Recognition of a TipAS domain by a nanobody

The nanobody covered a largely helical surface of a TipAS antibiotic-recognition domain-containing protein, where aromatic and aliphatic side chains lay among charged ones and short loops. All structures and outcomes here were computed, and no affinity was measured.

Target sequence: MSTEERQFTPEEEEYIRGCWDRTITKLVELFDGKTATDDPRALDTLAEHHGWIMEYWPIDFDMYIELGRFYVAFPEPYARFEAFRTGLADYVAEIVEAYARERRPQ

Starting nanobody: EVQLVESGGGLVQPGGSLRLSCAASGYISSLFLMGWYRQAPGKGREFVAAIFRTGSTYYADSVKGRFTISRDNSKNTVYLQMNSLRAEDTAVYYCAAADVSSTELQYWGQGTQVTVSS

This is the structural model for those sequences.
């Protein structure tokens, strides 16, 4: 089996795309509903997303938190959130920090 | 549109060392994480090491203390220094990168063979 052909299957690609779509949809709904950034629904949204990406790319809690911080620190990913809603990137940044405080495994 | 190219694999004796390189090109500004996975014949893909754009590093327990991941941002290149190699390290090593703005894990290199002869 050629290592050059190690790619996601069409089913894996569709599942991964669906995970992102579901996560973004929930974040926009929370934002539009003015849900507090430390609300369990907001934190569960990140936990669910982390659980889904672990199936394909194992990253631990600290790696996942750094992922979230990257999204709000770098211009390109920041702009992608802002394209959904003005202020969404900063809203998600607050959720990431609340998640880091309240959901760290021990 | 990101391309990852691995190099540095080869045949080495147990206890030896190799350094793998992974050069990234294309639209790399949204990559936040680069790392290494490996796959031995007939086995599943196993996480080896990862490095964030911030410089933070993570390792599988099986390689801690023996492998070191590093990054040269000026060349968009990630390295894996592998010391104290063992037969169980024999595998194809793949560079991987994540752009999480649309798909969590999209980019894989072609792989480079590492063989530790026992």
């Amino acid at each position: 089996m050629s290592t050059e052909e190690r790619q996601f299957t069409p089913e894996e690609e569709e599942y991964i795309r669906g995970c992102w779509d579901r996560t973004i949809t929930k974040l926009v709904e929370l934002f539009d509903g003015k849900t507090a950034t430390d609300d369990p629904r907001a934190l569960d949204t990140l936990a669910e997303h982390h659980g889904w990406i672990m199936e394909y790319w194992p990253i631990d809690f600290d790696m996942y938190i750094e992922l979230g911080r990257f999204y709000v620190a770098f211009p390109e990913p920041y702009a992608r959130f802002e394209a959904f809603r003005t202020g969404l990137a900063d809203y998600v940044a607050e959720i990431v920090e609340a998640y880091a405080r309240e959901r760290r495994p021990q | 549109e990101v391309q990852l190219v691995e190099s540095g694999g080869g045949l080495v004796q147990p206890g030896g060392s190799l350094r793998l390189s992974c050069a990234a090109s294309g639209y790399i500004s949204s990559l936040f994480l680069m790392g290494w996975y490996r796959q031995a014949p007939g086995k599943g893909r196993e996480f080896v090491a990862a490095i964030f754009r911030t410089g933070s590093t993570y390792y599988a327990d099986s390689v801690k203390g023996r492998f070191t991941i590093s990054r040269d941002n000026s060349k968009n290149t990630v390295y894996l220094q592998m010391n104290s190699l063992r037969a169980e390290d024999t595998a194809v090593y793949y560079c991987a990168a994540a752009d999480v703005s649309s798909t969590e894990l999209q980019y894989w290199g072609q792989g480079t063979q590492v063989t530790v002869s026992s």

Numbering runs sequentially along each chain, without an antibody scheme. The starting design had no reliable modelled pose, and each mutant was built on and compared with the best design so far.

1. A50V+F52S+S56R, all in CDR2, was predicted to improve binding greatly and was carried forward. A defined complex emerged, with V50 against the target's W57 and M63. The binder's S52 hydrogen-bonded to target E66, while R56 formed salt bridges with D62 and E66. A hydroxyl and a positive charge suited this acidic patch, although the three contributions could not be separated.

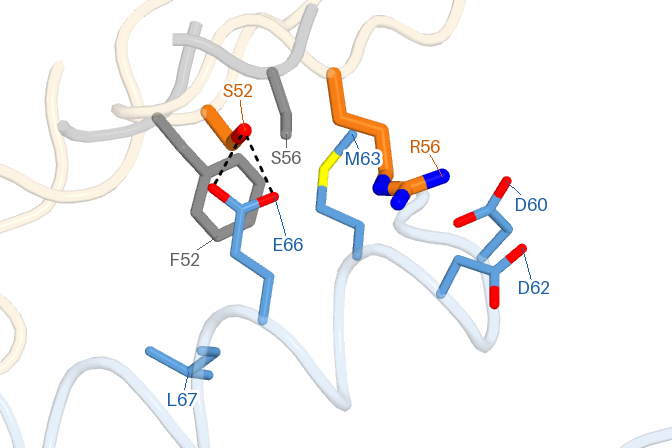
F52S and S56R near target D62, M63 and E66, with old side chains gray, new ones orange and target residues blue. The close-ups each come from a single predicted structure, whose polar contacts are dashed; the text follows the consensus of the predictions, so the two can differ.

2. G35E+S52F+Y58I was predicted to be severely damaging. No reliable pose remained. Previously, G35 in CDR1 had grazed target W57, while in CDR2, S52 had bonded to E66 and Y58 had rested on P58. Phenylalanine could not supply serine's hydrogen bond, but either accompanying replacement might also have contributed.

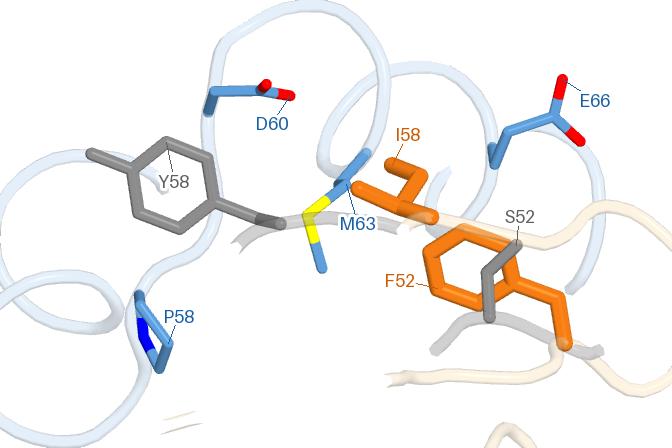
S52F and Y58I beside target P58, D60, M63 and E66.

3. F32E, in CDR1, was predicted to impair binding. The phenyl ring had lain against target M63, E66, L67 and F70. Glutamate kept only the last two contacts and brought its negative charge close to E66, suggesting both poorer packing and repulsion.

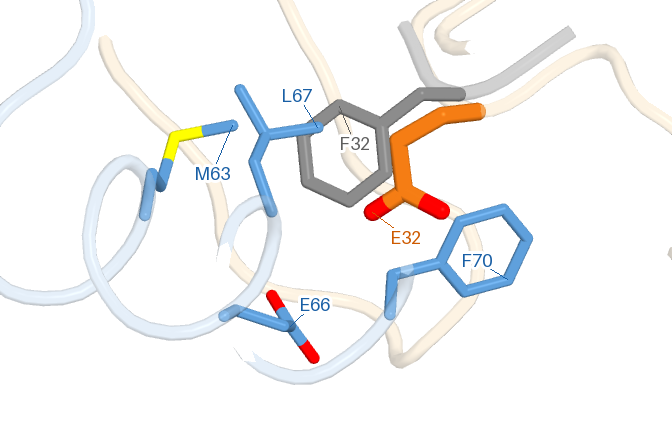
F32E among target M63, E66, L67 and F70.

4. For S52H+Y58M+S101Q, the prediction was a large loss of binding. The complex could no longer be modelled with confidence. The CDR2 contacts with target E66 and P58 were again involved, along with S101 of CDR3, which had only brushed R80. A larger residue 52 was one possible cause among three.

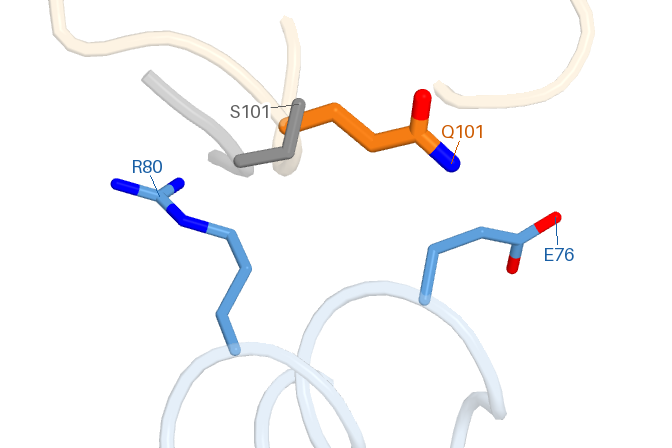
S101Q near target E76 and R80.

5. R53H+S102F was predicted to be tolerated, with essentially no change, and was not kept. In CDR2, histidine lay on target F70 and F74 as arginine had. In CDR3, S102 had scarcely reached W20 and R80, whereas phenylalanine met the target's W52, I53, W57 and L67. Binder V100 also gained P77. Why this extra hydrophobic contact brought no net benefit was unclear.

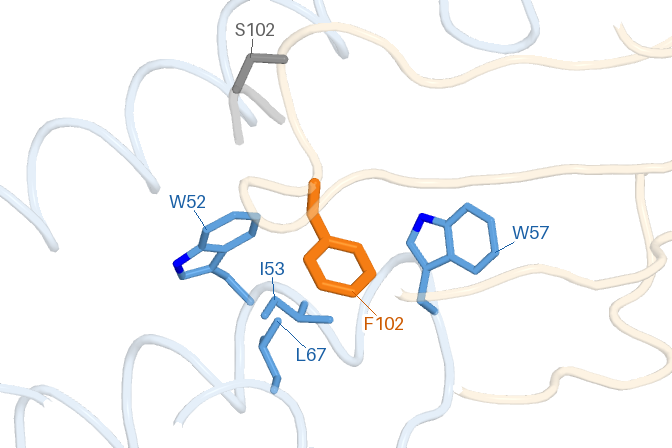
S102F near target W52, I53, W57 and L67, with the old binder laid onto the new pose.

6. R53W+T54A, in CDR2, was predicted to be advantageous and became the best design so far. Tryptophan took over arginine's place on target F70 and F74, where its broad ring plausibly fitted the aromatic surface better. Alanine gave up threonine's side-chain hydrogen bond to target E66 but kept the backbone bond and the packing. Binder S30 also reached F70.

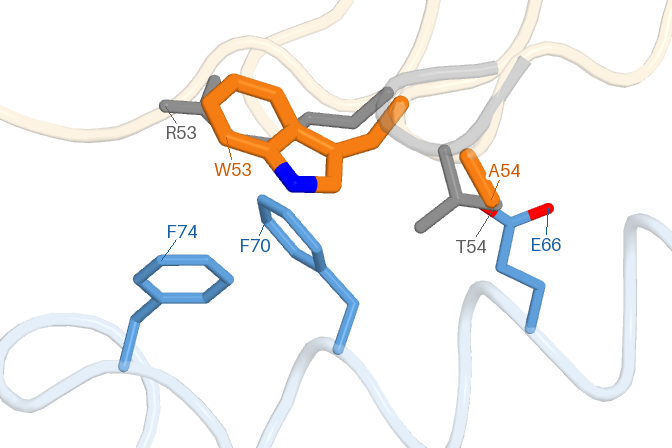
R53W and T54A beside target E66, F70 and F74.

7. The CDR1 pair S29R+F32L was predicted to impair binding sharply. Arginine exchanged serine's hydrogen bond to target E76 for a salt bridge, but also approached the like-charged R80. Leucine kept target L67 and F70, gained Y71 and lost E66. The pose shifted, and binder T103 left W20. Repulsion and the missing ring may each have outweighed the new ion pair.

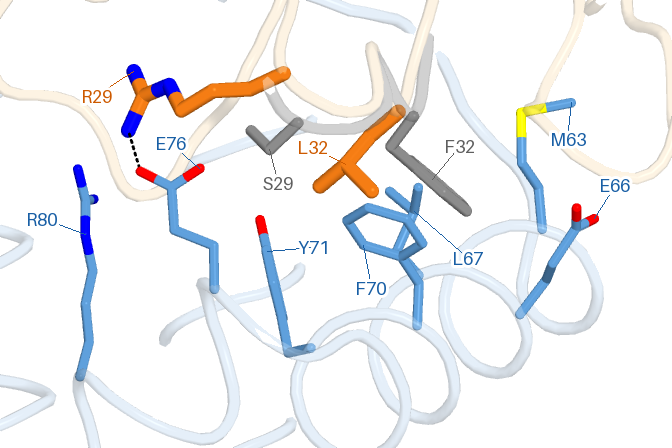
S29R and F32L with target E66, L67, F70, Y71, E76 and R80.

8. F32E+G35I+V100W was predicted to be highly damaging. The nanobody had no dependable placement. Besides repeating the unfavorable glutamate in CDR1, this mutant added bulk at G35, beside target W57, and at V100 in CDR3, which had nestled against L67, F70 and Y71. Crowding may have compounded the charge mismatch.

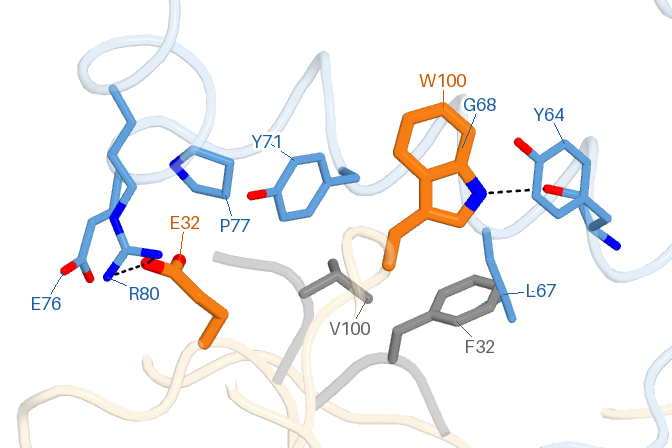
F32E and V100W near target Y64, L67, Y71 and P77.

9. With F32I+A96W, predicted binding fell steeply. Isoleucine in CDR1 retained target L67 and F70 but not E66. Tryptophan in CDR3 touched target W57, as alanine had, yet the pose moved. Binder L33 lost W57 and I59, and framework Y37 lost its hydrogen bond to the backbone of target Y56. The larger residue 96 may have displaced its neighbors, though its effect was not isolated.

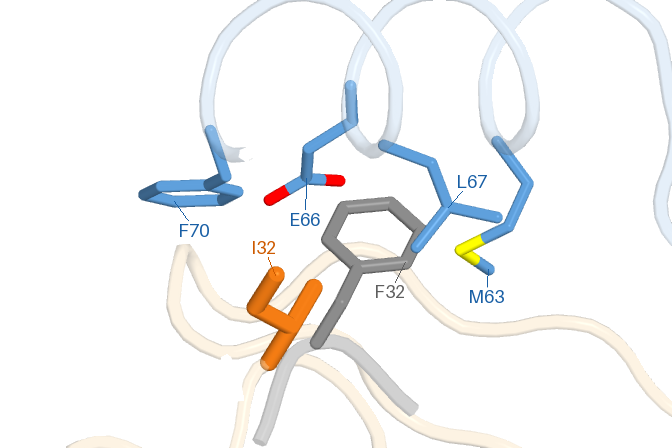
F32I among target M63, E66, L67 and F70.

10. S52M alone was predicted to impair binding severely. Methionine packed against target M63 and E66 but could not replace the serine's hydrogen bond to E66. New contacts from binder Y58 to M63 and from T103 to R17 did not compensate. Together with the phenylalanine and histidine mutants, this suggested that the CDR2 site needed a small hydrogen-bond donor.

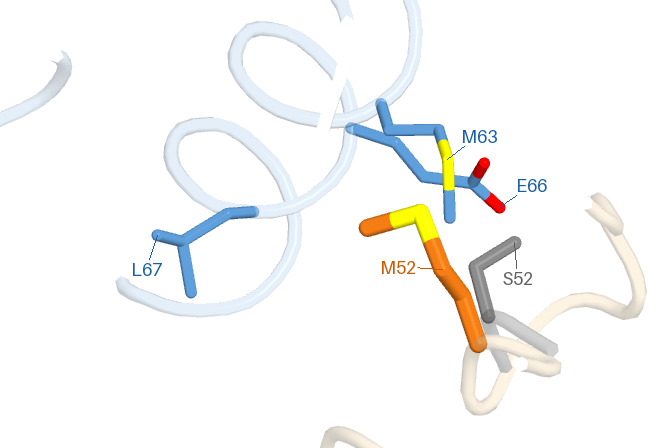
S52M beside target M63, E66 and L67.

11. F32M+L33M+W53M was predicted to be very damaging. No credible pose was found. In CDR1, F32 had covered target E66, L67 and F70, and L33 had covered W57 and I59; in CDR2, W53 had lain on F70 and F74. Methionine preserved hydrophobicity, so the loss of rings and branching probably mattered.

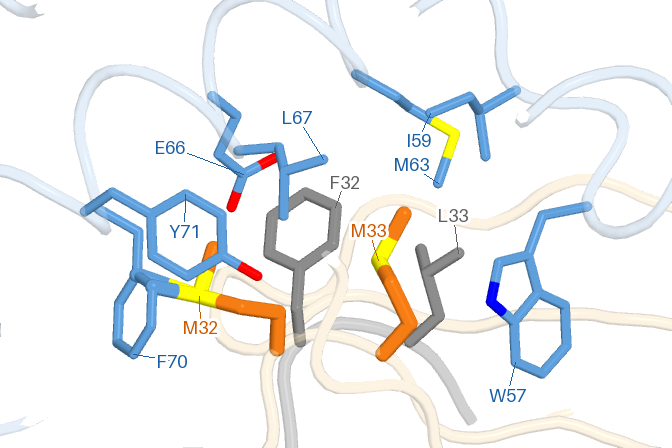
F32M and L33M near target W57, I59, E66, L67 and F70.

12. L33W+G35S, in CDR1, was predicted to weaken binding greatly. The model again lacked a settled pose. Both positions had faced target W57, with leucine also touching I59 and glycine making only marginal contact. Both replacements added volume, perhaps more than this region could accommodate.

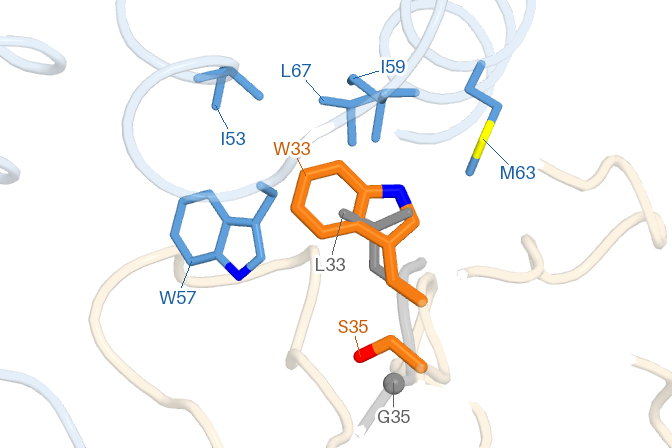
L33W and G35S near target I53, W57, I59 and M63.

13. F32I+A54R was predicted to be strongly damaging. Isoleucine in CDR1 again lost contact with target E66. Arginine in CDR2 touched E66 without forming a salt bridge and lost alanine's backbone hydrogen bond, while binder R56 lost its own bridge to E66. The added positive charge thus coincided with a thinner polar network, a likely part of the cost.

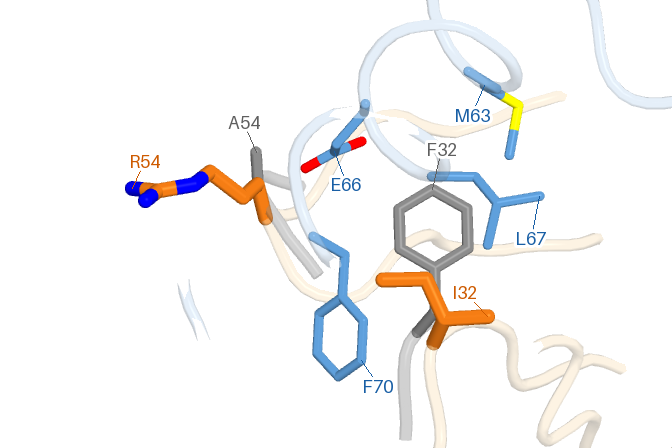
F32I and A54R around target M63, E66, L67 and F70.

14. L33M, by itself, was predicted to impair binding. Methionine touched the same target residues as the CDR1 leucine, W57 and I59, although binder T103 lost W20. The contacts explained little; leucine's branched shape may simply have fitted better.

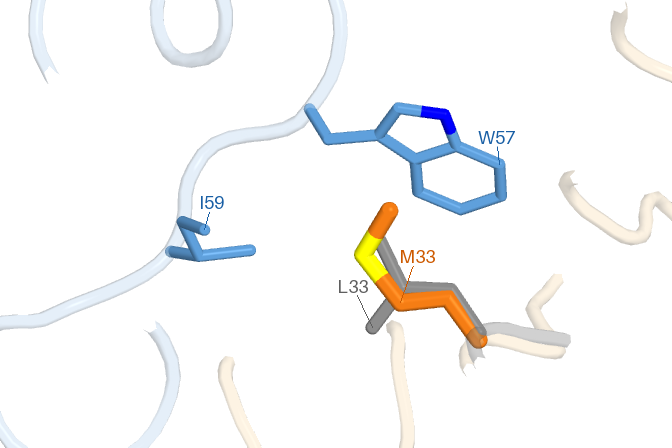
L33M against target W57 and I59.

15. A54T was predicted to improve binding and was retained. The restored CDR2 threonine bonded to target E66 through its side chain, in place of alanine's backbone bond. Binder L33 and S52 gained M63 and W53 gained R69, while S30 lost F70 and V100 lost F70 and Y71. The hydroxyl probably helped. This design differed from mutant 1 only by R53W, which identified tryptophan as the source of mutant 6's gain.

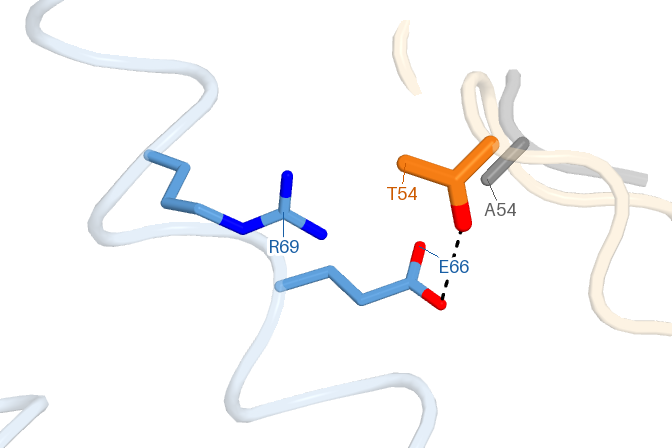
A54T beside target E66 and R69.

16. T103S+Q106S, in CDR3, was predicted to be advantageous and was carried forward. S103 kept threonine's contacts with target R17 and W20. Q106 had touched target F8, Y56 and W57 and bonded to the Y56 backbone; serine kept F8 and bonded to W57 instead. Binder L105 lost its backbone bond to W57, but framework R45 and Y94 reached target Q7, and S29 reached F74. The smaller side chains may have allowed closer seating.

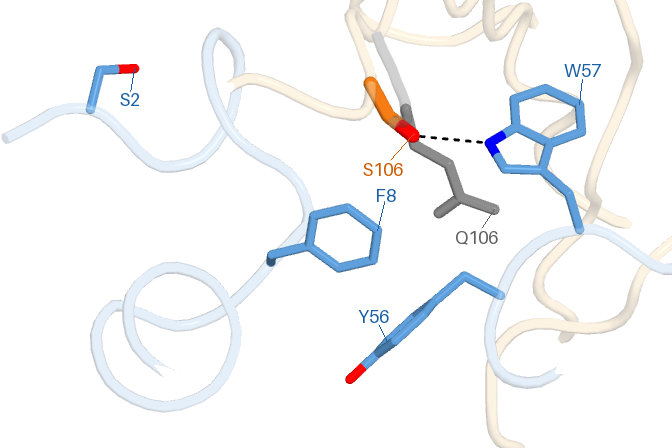
Q106S near target F8, Y56 and W57.

17. Y27K+A97V was predicted to impair binding substantially. Y27 in CDR1 had only skimmed target E76, and lysine made no lasting contact. Residue 97 in CDR3 remained barely in reach of target W57. Elsewhere, binder S29 lost F74, L33 lost M63 and R45 lost its bond to Q7. Local contacts did not account for so large an effect, which may have arisen through altered loop shape.

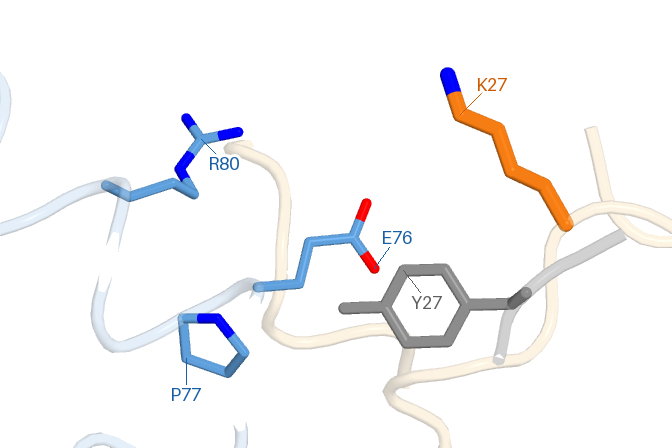
Y27K near target E76, P77 and R80.

Mutant 16 was the best overall, with a confidently modelled interface and far better predicted binding than the start. It carried A50V+F52S+R53W+S56R+T103S+Q106S.

Final nanobody: EVQLVESGGGLVQPGGSLRLSCAASGYISSLFLMGWYRQAPGKGREFVAVISWTGRTYYADSVKGRFTISRDNSKNTVYLQMNSLRAEDTAVYYCAAADVSSSELSYWGQGTQVTVSS

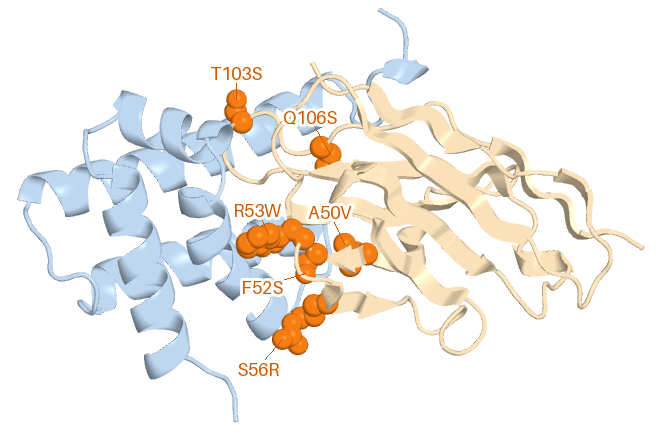
The final complex, with the target pale blue, the binder pale orange and side chains differing from the start as orange spheres.

The predictions favored a binder that met the target's acidic D62 and E66 with small hydroxyl side chains at 52 and 54 and arginine at 56. On the adjoining hydrophobic surface, they favored phenylalanine at 32 against target L67 and F70, and tryptophan at 53 against F70 and F74. Target W57 was enclosed by the binder's L33, V50, A96, A98 and L105, with serines favored as a pair at 103 and 106. Binder D99 and S101 paired with target R80, and framework Y37 and R45 bonded to the target's backbone.

The predictions argued against negative charge at binder position 32, a larger residue at 52 and methionine at 33. Less certainly, because the replacements came in combinations, they disfavored aliphatic residues at 32, arginine at 29 or 54, and added bulk at 33, 35, 96, 97 or 100. Side chains of matching shape and hydrogen-bonding ability generally fared better in the models than those that merely added contact.